User: How can a nanobody grip a site where acidic side chains, which are costly to strip of water, lie among aromatic and methionine residues? The target is a Bacteroidia protein annotated as a nuclear pore complex subunit.

Target sequence: MKDLYIDNTPSTPEINFKSSGHLSIKGKSLPEDPKKFYGPIFKWADNICAKEVELDIKLEYVNTSSSKRIIEFIKSLDNNRKIKKINLNWFYEADDPDMLEFGEMIQHSLRRTKSSYIEYEDSTE

Starting nanobody: QVQLQESGGGSVQAGGSLKLSCAASGRTSNIIAMGWFRQAPGQDREFVATIAPLGTTQYADSVKGRFTISRDNAKNTGYLQMNSLKPEDTAVYYCAASEAYGRAEPSRFAYWGQGTQVTVSS

Backbone model:
Amino acid sequence: MKDLYIDNTPSTPEINFKSSGHLSIKGKSLPEDPKKFYGPIFKWADNICAKEVELDIKLEYVNTSSSKRIIEFIKSLDNNRKIKKINLNWFYEADDPDMLEFGEMIQHSLRRTKSSYIEYEDSTE
Amino acid sequence: QVQLQESGGGSVQAGGSLKLSCAASGRTSNIIAMGWFRQAPGQDREFVATIAPLGTTQYADSVKGRFTISRDNAKNTGYLQMNSLKPEDTAVYYCAASEAYGRAEPSRFAYWGQGTQVTVSS
Repeated sequence: MKDLYIDNTPSTPEINFKSSGHLSIKGKSLPEDPKKFYGPIFKWADNICAKEVELDIKLEYVNTSSSKRIIEFIKSLDNNRKIKKINLNWFYEADDPDMLEFGEMIQHSLRRTKSSYIEYEDSTE
Repeated sequence: QVQLQESGGGSVQAGGSLKLSCAASGRTSNIIAMGWFRQAPGQDREFVATIAPLGTTQYADSVKGRFTISRDNAKNTGYLQMNSLKPEDTAVYYCAASEAYGRAEPSRFAYWGQGTQVTVSS
């Protein structure tokens, strides 16, 4: 299977999914059509061969419709019996406790995924 | 699509209390965060408090311990209880709502009320 890469835009995150099981979603998520944007990551994950998955989520902005797609995606990995070990690394800004609440809410709905919450400071710009 | 209406502003002596309300109407199912911002004459709009859907709160340092934000999701209404008011709290207070998770910056909030004046006299 091939890697999946989608460049970020001001309104959509970078998708970087390696066939090795190293997956990342980073940036801002407010696409006009979230089903269309996120559709490819579900199709890619249906064919995943990796036995261990490390998923990095680093989102600065997530609208309601994107949050639903992201929850569904993470749950699809959690339910995939071909994957033996799943780690979720949830990155959140120190001054964005809402994003931490979102990550904690997702973990409550997961059965076997191990979550780590990683605080980062805003970029010095 | 979402309308916000503040109430509860007014004049009070220093040390007094006020409770602000913000009623949301329209397409409220997409609201994630509710918040309060304030603007004194000649100043930028500044963050006061936010509350997330499950009750996580954040406060500006200048109001922490004196103000309490809450929300009633069934009524689509947010509240700001303001205690131990100081003349420095004098401002127009704006209710805001966001359809997104993110930092509590004004640019992250899609909907704003018209503002309600709070005046604290010494």

Expert: It generally needs to cover nonpolar surface while giving polar groups new partners. Here the binder's CDR1 meets target T64, CDR2 lies against the helix carrying target E101, and CDR3 reaches the loops around target Y61 and D95. Numbering is sequential along each chain, with no antibody scheme. All structures and binding effects here are computed, and only experiments could confirm them.

User: What does Y101N in the binder's CDR3 do?

Expert: Predicted binding is greatly reduced. Y101 pairs its backbone with target V62 and packs against target V62, D98, M99 and F102. The mutant has no reliable pose, probably because small, polar asparagine cannot cover that largely nonpolar patch.

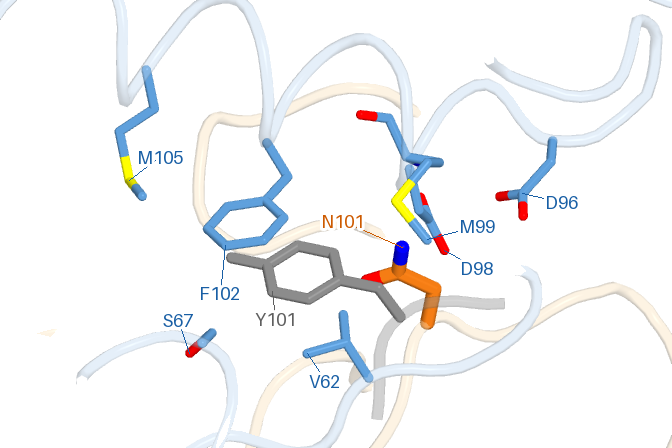
Y101N beside target V62, M99 and F102, with the old side chain gray, the new one orange and target residues blue. Here and below, any dashes link polar atoms that lie close in one sampled model; the description keeps to bonds found in a majority of the models.

User: And E99Y, in the same loop?

Expert: This mutant is a poorer predicted binder. Glutamate and tyrosine make the same backbone hydrogen bonds to target T64, so the contacts do not explain the loss.

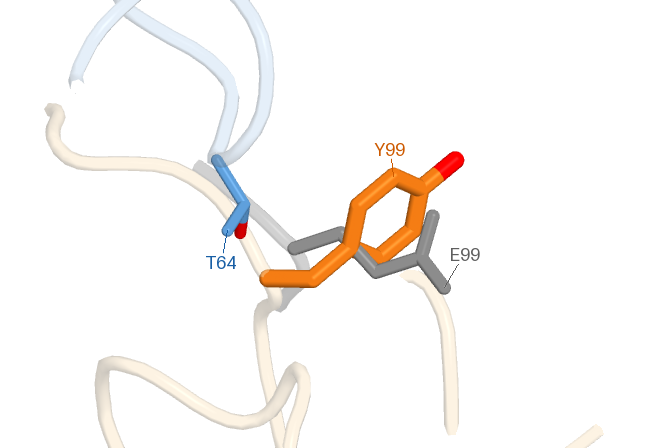
E99Y beside target T64.

User: What about A52G+Y101N?

Expert: The calculation strongly disfavors it. A52 in CDR2 rests against target D98, and with both it and the Y101 ring replaced, no convincing complex emerges. Y101N alone does comparable damage, so the glycine's effect is unknown.

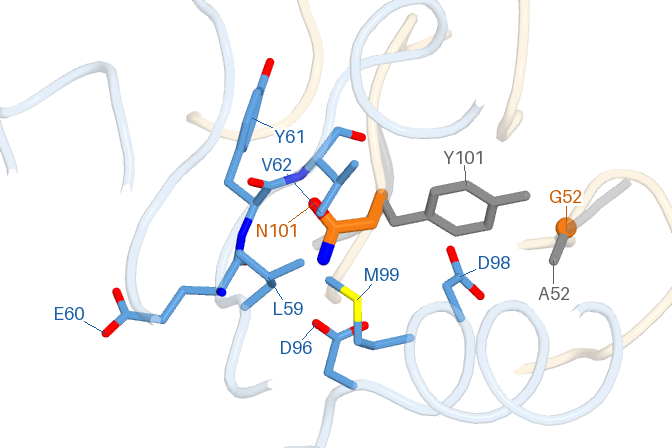
A52G+Y101N overlaid on the earlier pose, near target V62, D98 and M99.

User: How does N30D+R103K fare?

Expert: Predicted binding is improved, and this becomes the working design. In CDR1, D30 keeps the backbone hydrogen bond to target T64. In CDR3, K103 retains arginine's salt bridges to target E93 and D95, but lacks its bridge to target D122 and backbone hydrogen bond to target D96. Lysine still complements this acidic cluster, though the contacts show no clear source of the gain, and neither change can be credited alone.

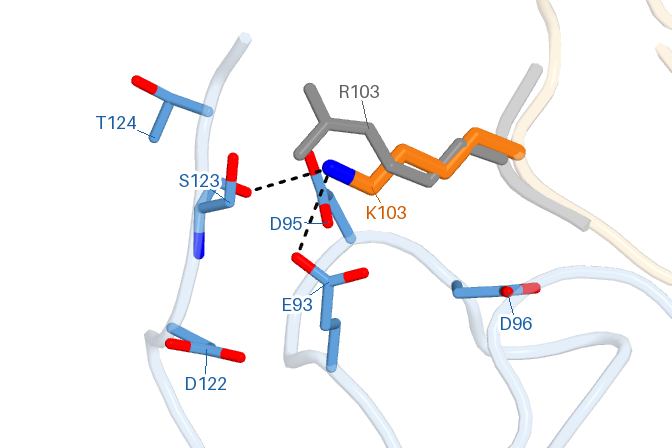
R103K among target E93, D95, D96 and D122.

User: What happens with R108K in CDR3?

Expert: It is predicted to destabilize the complex. Either residue forms a salt bridge with target D98. Elsewhere, binder A52 gains contact with target E101 while binder I32 loses contact with target T64. Arginine's broad, flat tip may position the loops in a way that charge alone cannot.

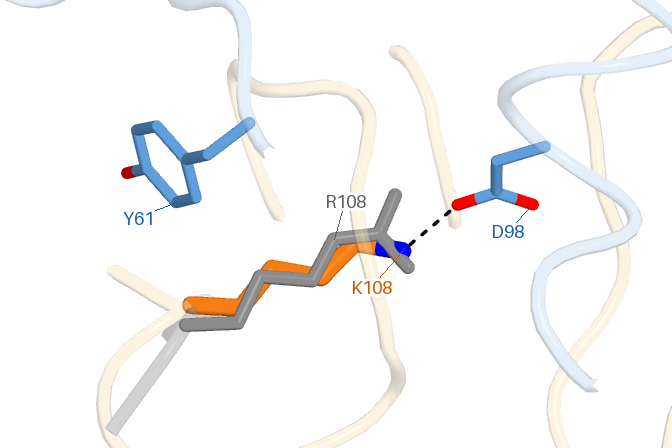
R108K near target Y61 and D98.

User: And I32T in CDR1?

Expert: Predicted binding is greatly improved, so I32T joins N30D+R103K in the working design. Isoleucine packs against target T64, whereas threonine only grazes it. Binder D30 gains a salt bridge to target K68 and binder Q58 a hydrogen bond to target D98, while binder A52 and Y101 ease away from that aspartate. The smaller side chain may let the nanobody settle into better polar contacts.

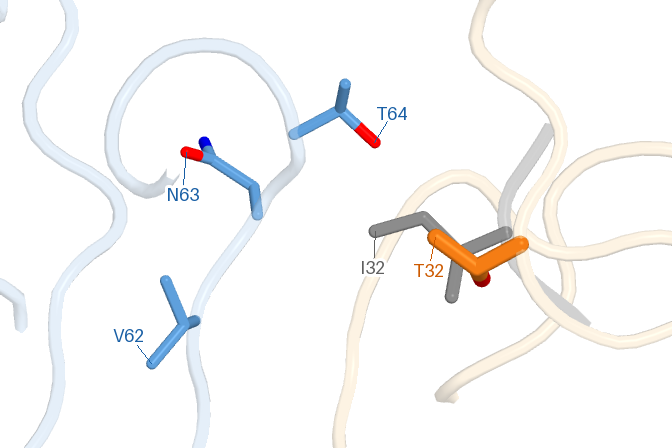
I32T near target V62, N63 and T64.

User: What does E99P do?

Expert: It makes a much poorer predicted binder. Proline preserves the backbone hydrogen bonds to target T64, but binder D30 loses its packing there and its bridge to target K68, and binder R108 leaves target Y61. A constrained CDR3 backbone may be shifting the neighboring contacts.

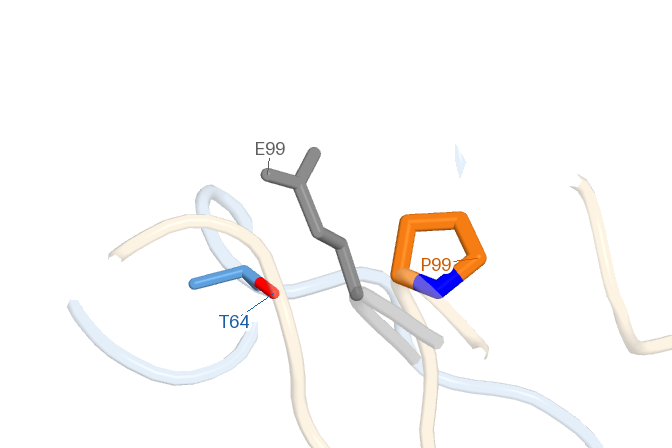
E99P beside target T64.

User: How about G55L+K103Y?

Expert: The pair is strongly disfavored by the calculation. In the working design, the G55 backbone in CDR2 hydrogen-bonds to target E101, and K103 now bridges to target D122 as well as E93 and D95. The mutant's placement is uncertain. Removing the positive charge or crowding the CDR2 turn could each be responsible.

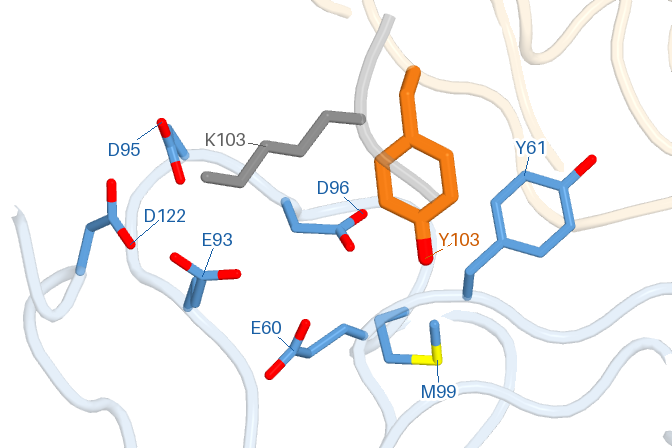
K103Y overlaid on the earlier pose, near target E93, D95 and D122.

User: What follows from G102P in CDR3?

Expert: Predicted binding is sharply reduced. G102 only brushes target E60, D96, D98 and M99, yet proline leaves no dependable pose. Glycine probably permits a backbone shape that places binder Y101 and K103 on their respective patches.

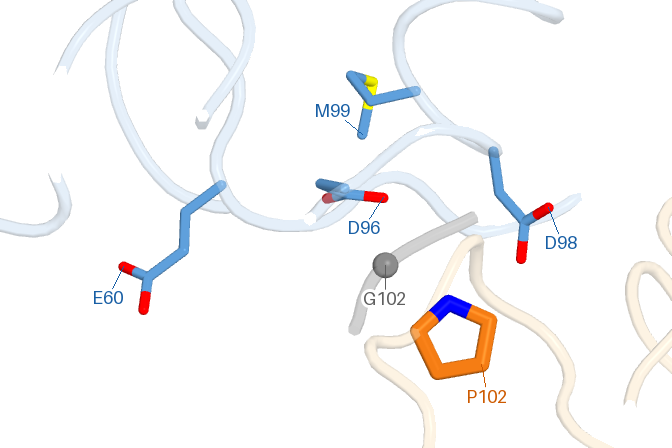
G102P near target E60, D96, D98 and M99.

User: And A52L+R108L?

Expert: This is predicted to destabilize the complex severely. A52 lightly touches target D98 and E101, while R108 lies against target Y61 and pairs with target D98. No clear binding arrangement survives. Both changes bring nonpolar side chains toward acids and one removes a counter-charge, but their effects cannot be separated here.

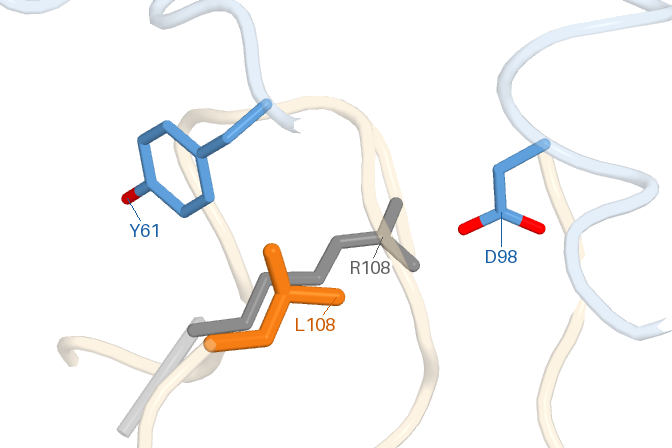
R108L near target Y61 and D98.

User: What about A52L alone?

Expert: It too is a far poorer predicted binder. Leucine presses against target D98 and E101, which alanine scarcely reaches, and binder G55 loses its backbone hydrogen bond to that glutamate. The added bulk likely shields carboxylates from water without giving them a partner, so more contact need not help.

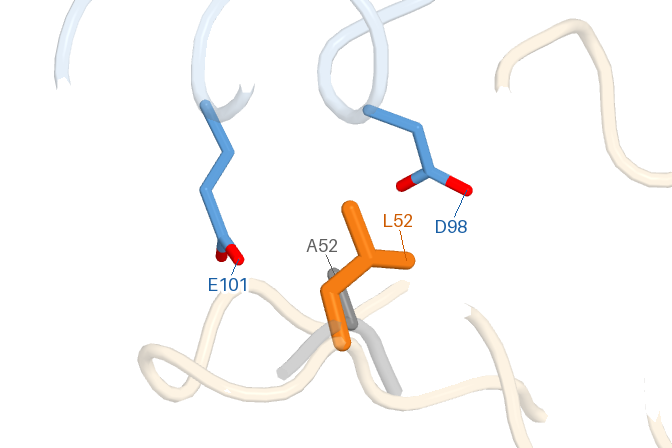
A52L beside target D98 and E101.

User: How does T56N+Y101I compare with the working design?

Expert: Predicted binding is much reduced. T56 in CDR2 packs against target P97 and holds target E101 through backbone and side-chain hydrogen bonds, while binder Y101 covers target M99 and F102. The mutant cannot be placed reliably. Branched isoleucine may be a poor substitute for a flat ring, although disturbing the threonine's bonds could also explain the result.

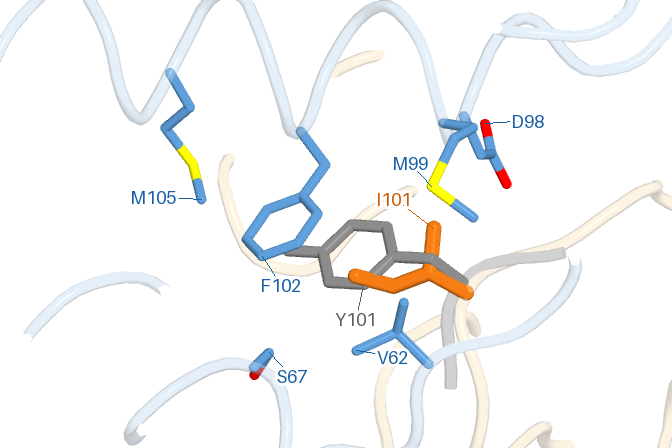
Y101I near target V62, M99 and F102.

User: And L54Y+Y101G?

Expert: The calculation heavily disfavors this mutant. L54 in CDR2 contacts target E101 and M105, with a backbone hydrogen bond to the glutamate. Enlarging it while deleting the Y101 side chain yields no trustworthy pose. Losing the ring is a plausible cause, given Y101N, but L54Y is not isolated.

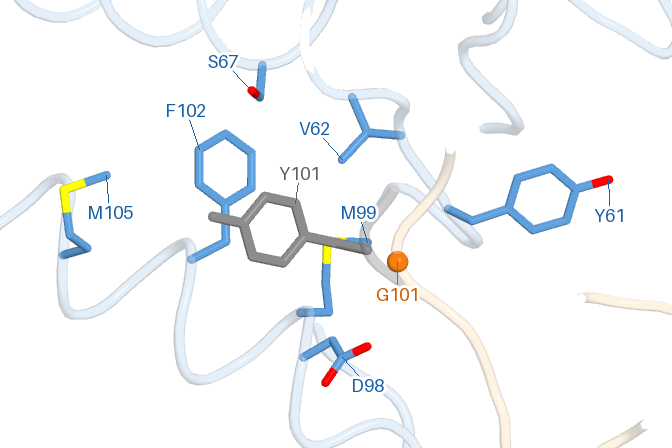
Y101G near target V62, M99 and F102.

User: What does D30S+Y101S do?

Expert: It is predicted to destabilize the complex greatly. Serine can reproduce neither the salt bridge from binder D30 to target K68 nor the tyrosine's coverage of target M99 and F102. The mutant has no well-defined pose, and both losses may contribute.

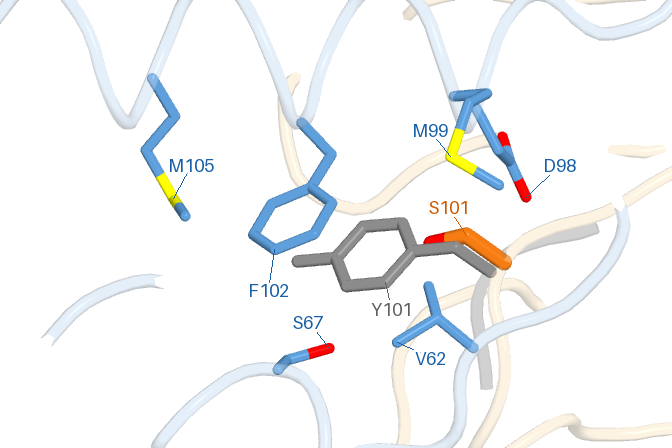
Y101S near target V62, M99 and F102.

User: How about E99R+A100P?

Expert: Predicted binding is strongly reduced. The E99 backbone bonds to target T64, and A100 nestles against target Y61 and N63. With both replaced, the binding mode is unresolved. Proline may distort this closely fitted stretch of CDR3, and the charge reversal may also matter.

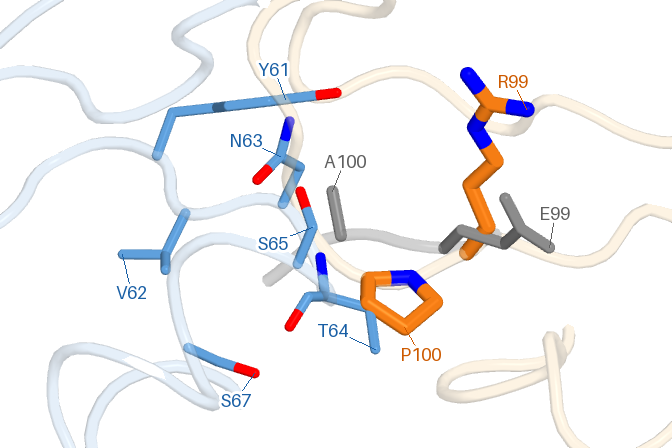
E99R+A100P overlaid on the earlier pose, near target Y61, N63 and T64.

User: And D30E+A52L?

Expert: This is a much poorer predicted binder. E30 keeps aspartate's contacts with target T64 and K68, while L52 again presses against target D98 and E101. Since A52L alone causes a large loss, leucine is the likelier cause, and the glutamate does not rescue it.

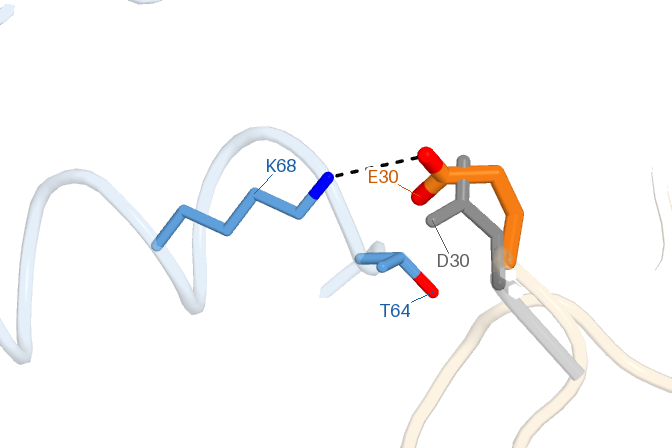
D30E beside target T64 and K68.

User: Which design comes out best overall?

Expert: The working design, N30D+I32T+R103K, is a far better predicted binder than the starting nanobody, and its interface is modelled with confidence.

Its sequence: QVQLQESGGGSVQAGGSLKLSCAASGRTSDITAMGWFRQAPGQDREFVATIAPLGTTQYADSVKGRFTISRDNAKNTGYLQMNSLKPEDTAVYYCAASEAYGKAEPSRFAYWGQGTQVTVSS

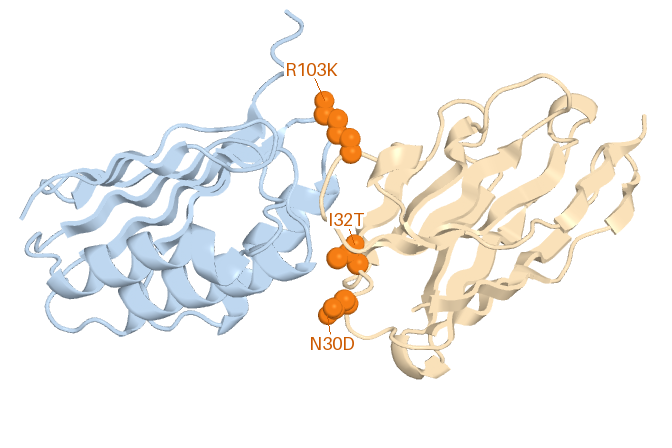
The whole final complex, with the target pale blue, the binder pale orange and the side chains of N30D+I32T+R103K as orange spheres.

User: What does this target want from a binder?

Expert: The predictions favor a CDR3 whose backbone pairs with target V62 and T64, with tyrosine at binder position 101 covering target M99 and F102 and flexible glycine at 102. They favor positive charge facing the acids: lysine at binder position 103 for target E93, D95 and D122, though its advantage over arginine is not isolated, and arginine at 108 for target D98 and Y61.

In CDR1, they favor threonine over isoleucine at 32, alongside an aspartate at 30 that can reach target K68. In CDR2, the favored design keeps a small residue at 52, with binder L54, G55 and T56 hydrogen-bonding to target E101 and binder Q58 to target D98.

The changes disfavored on their own are leucine at binder position 52, tyrosine or proline at 99, asparagine at 101, proline at 102 and lysine at 108. Every mutant lacking binder Y101 is a far poorer predicted binder, although most also carry a second change.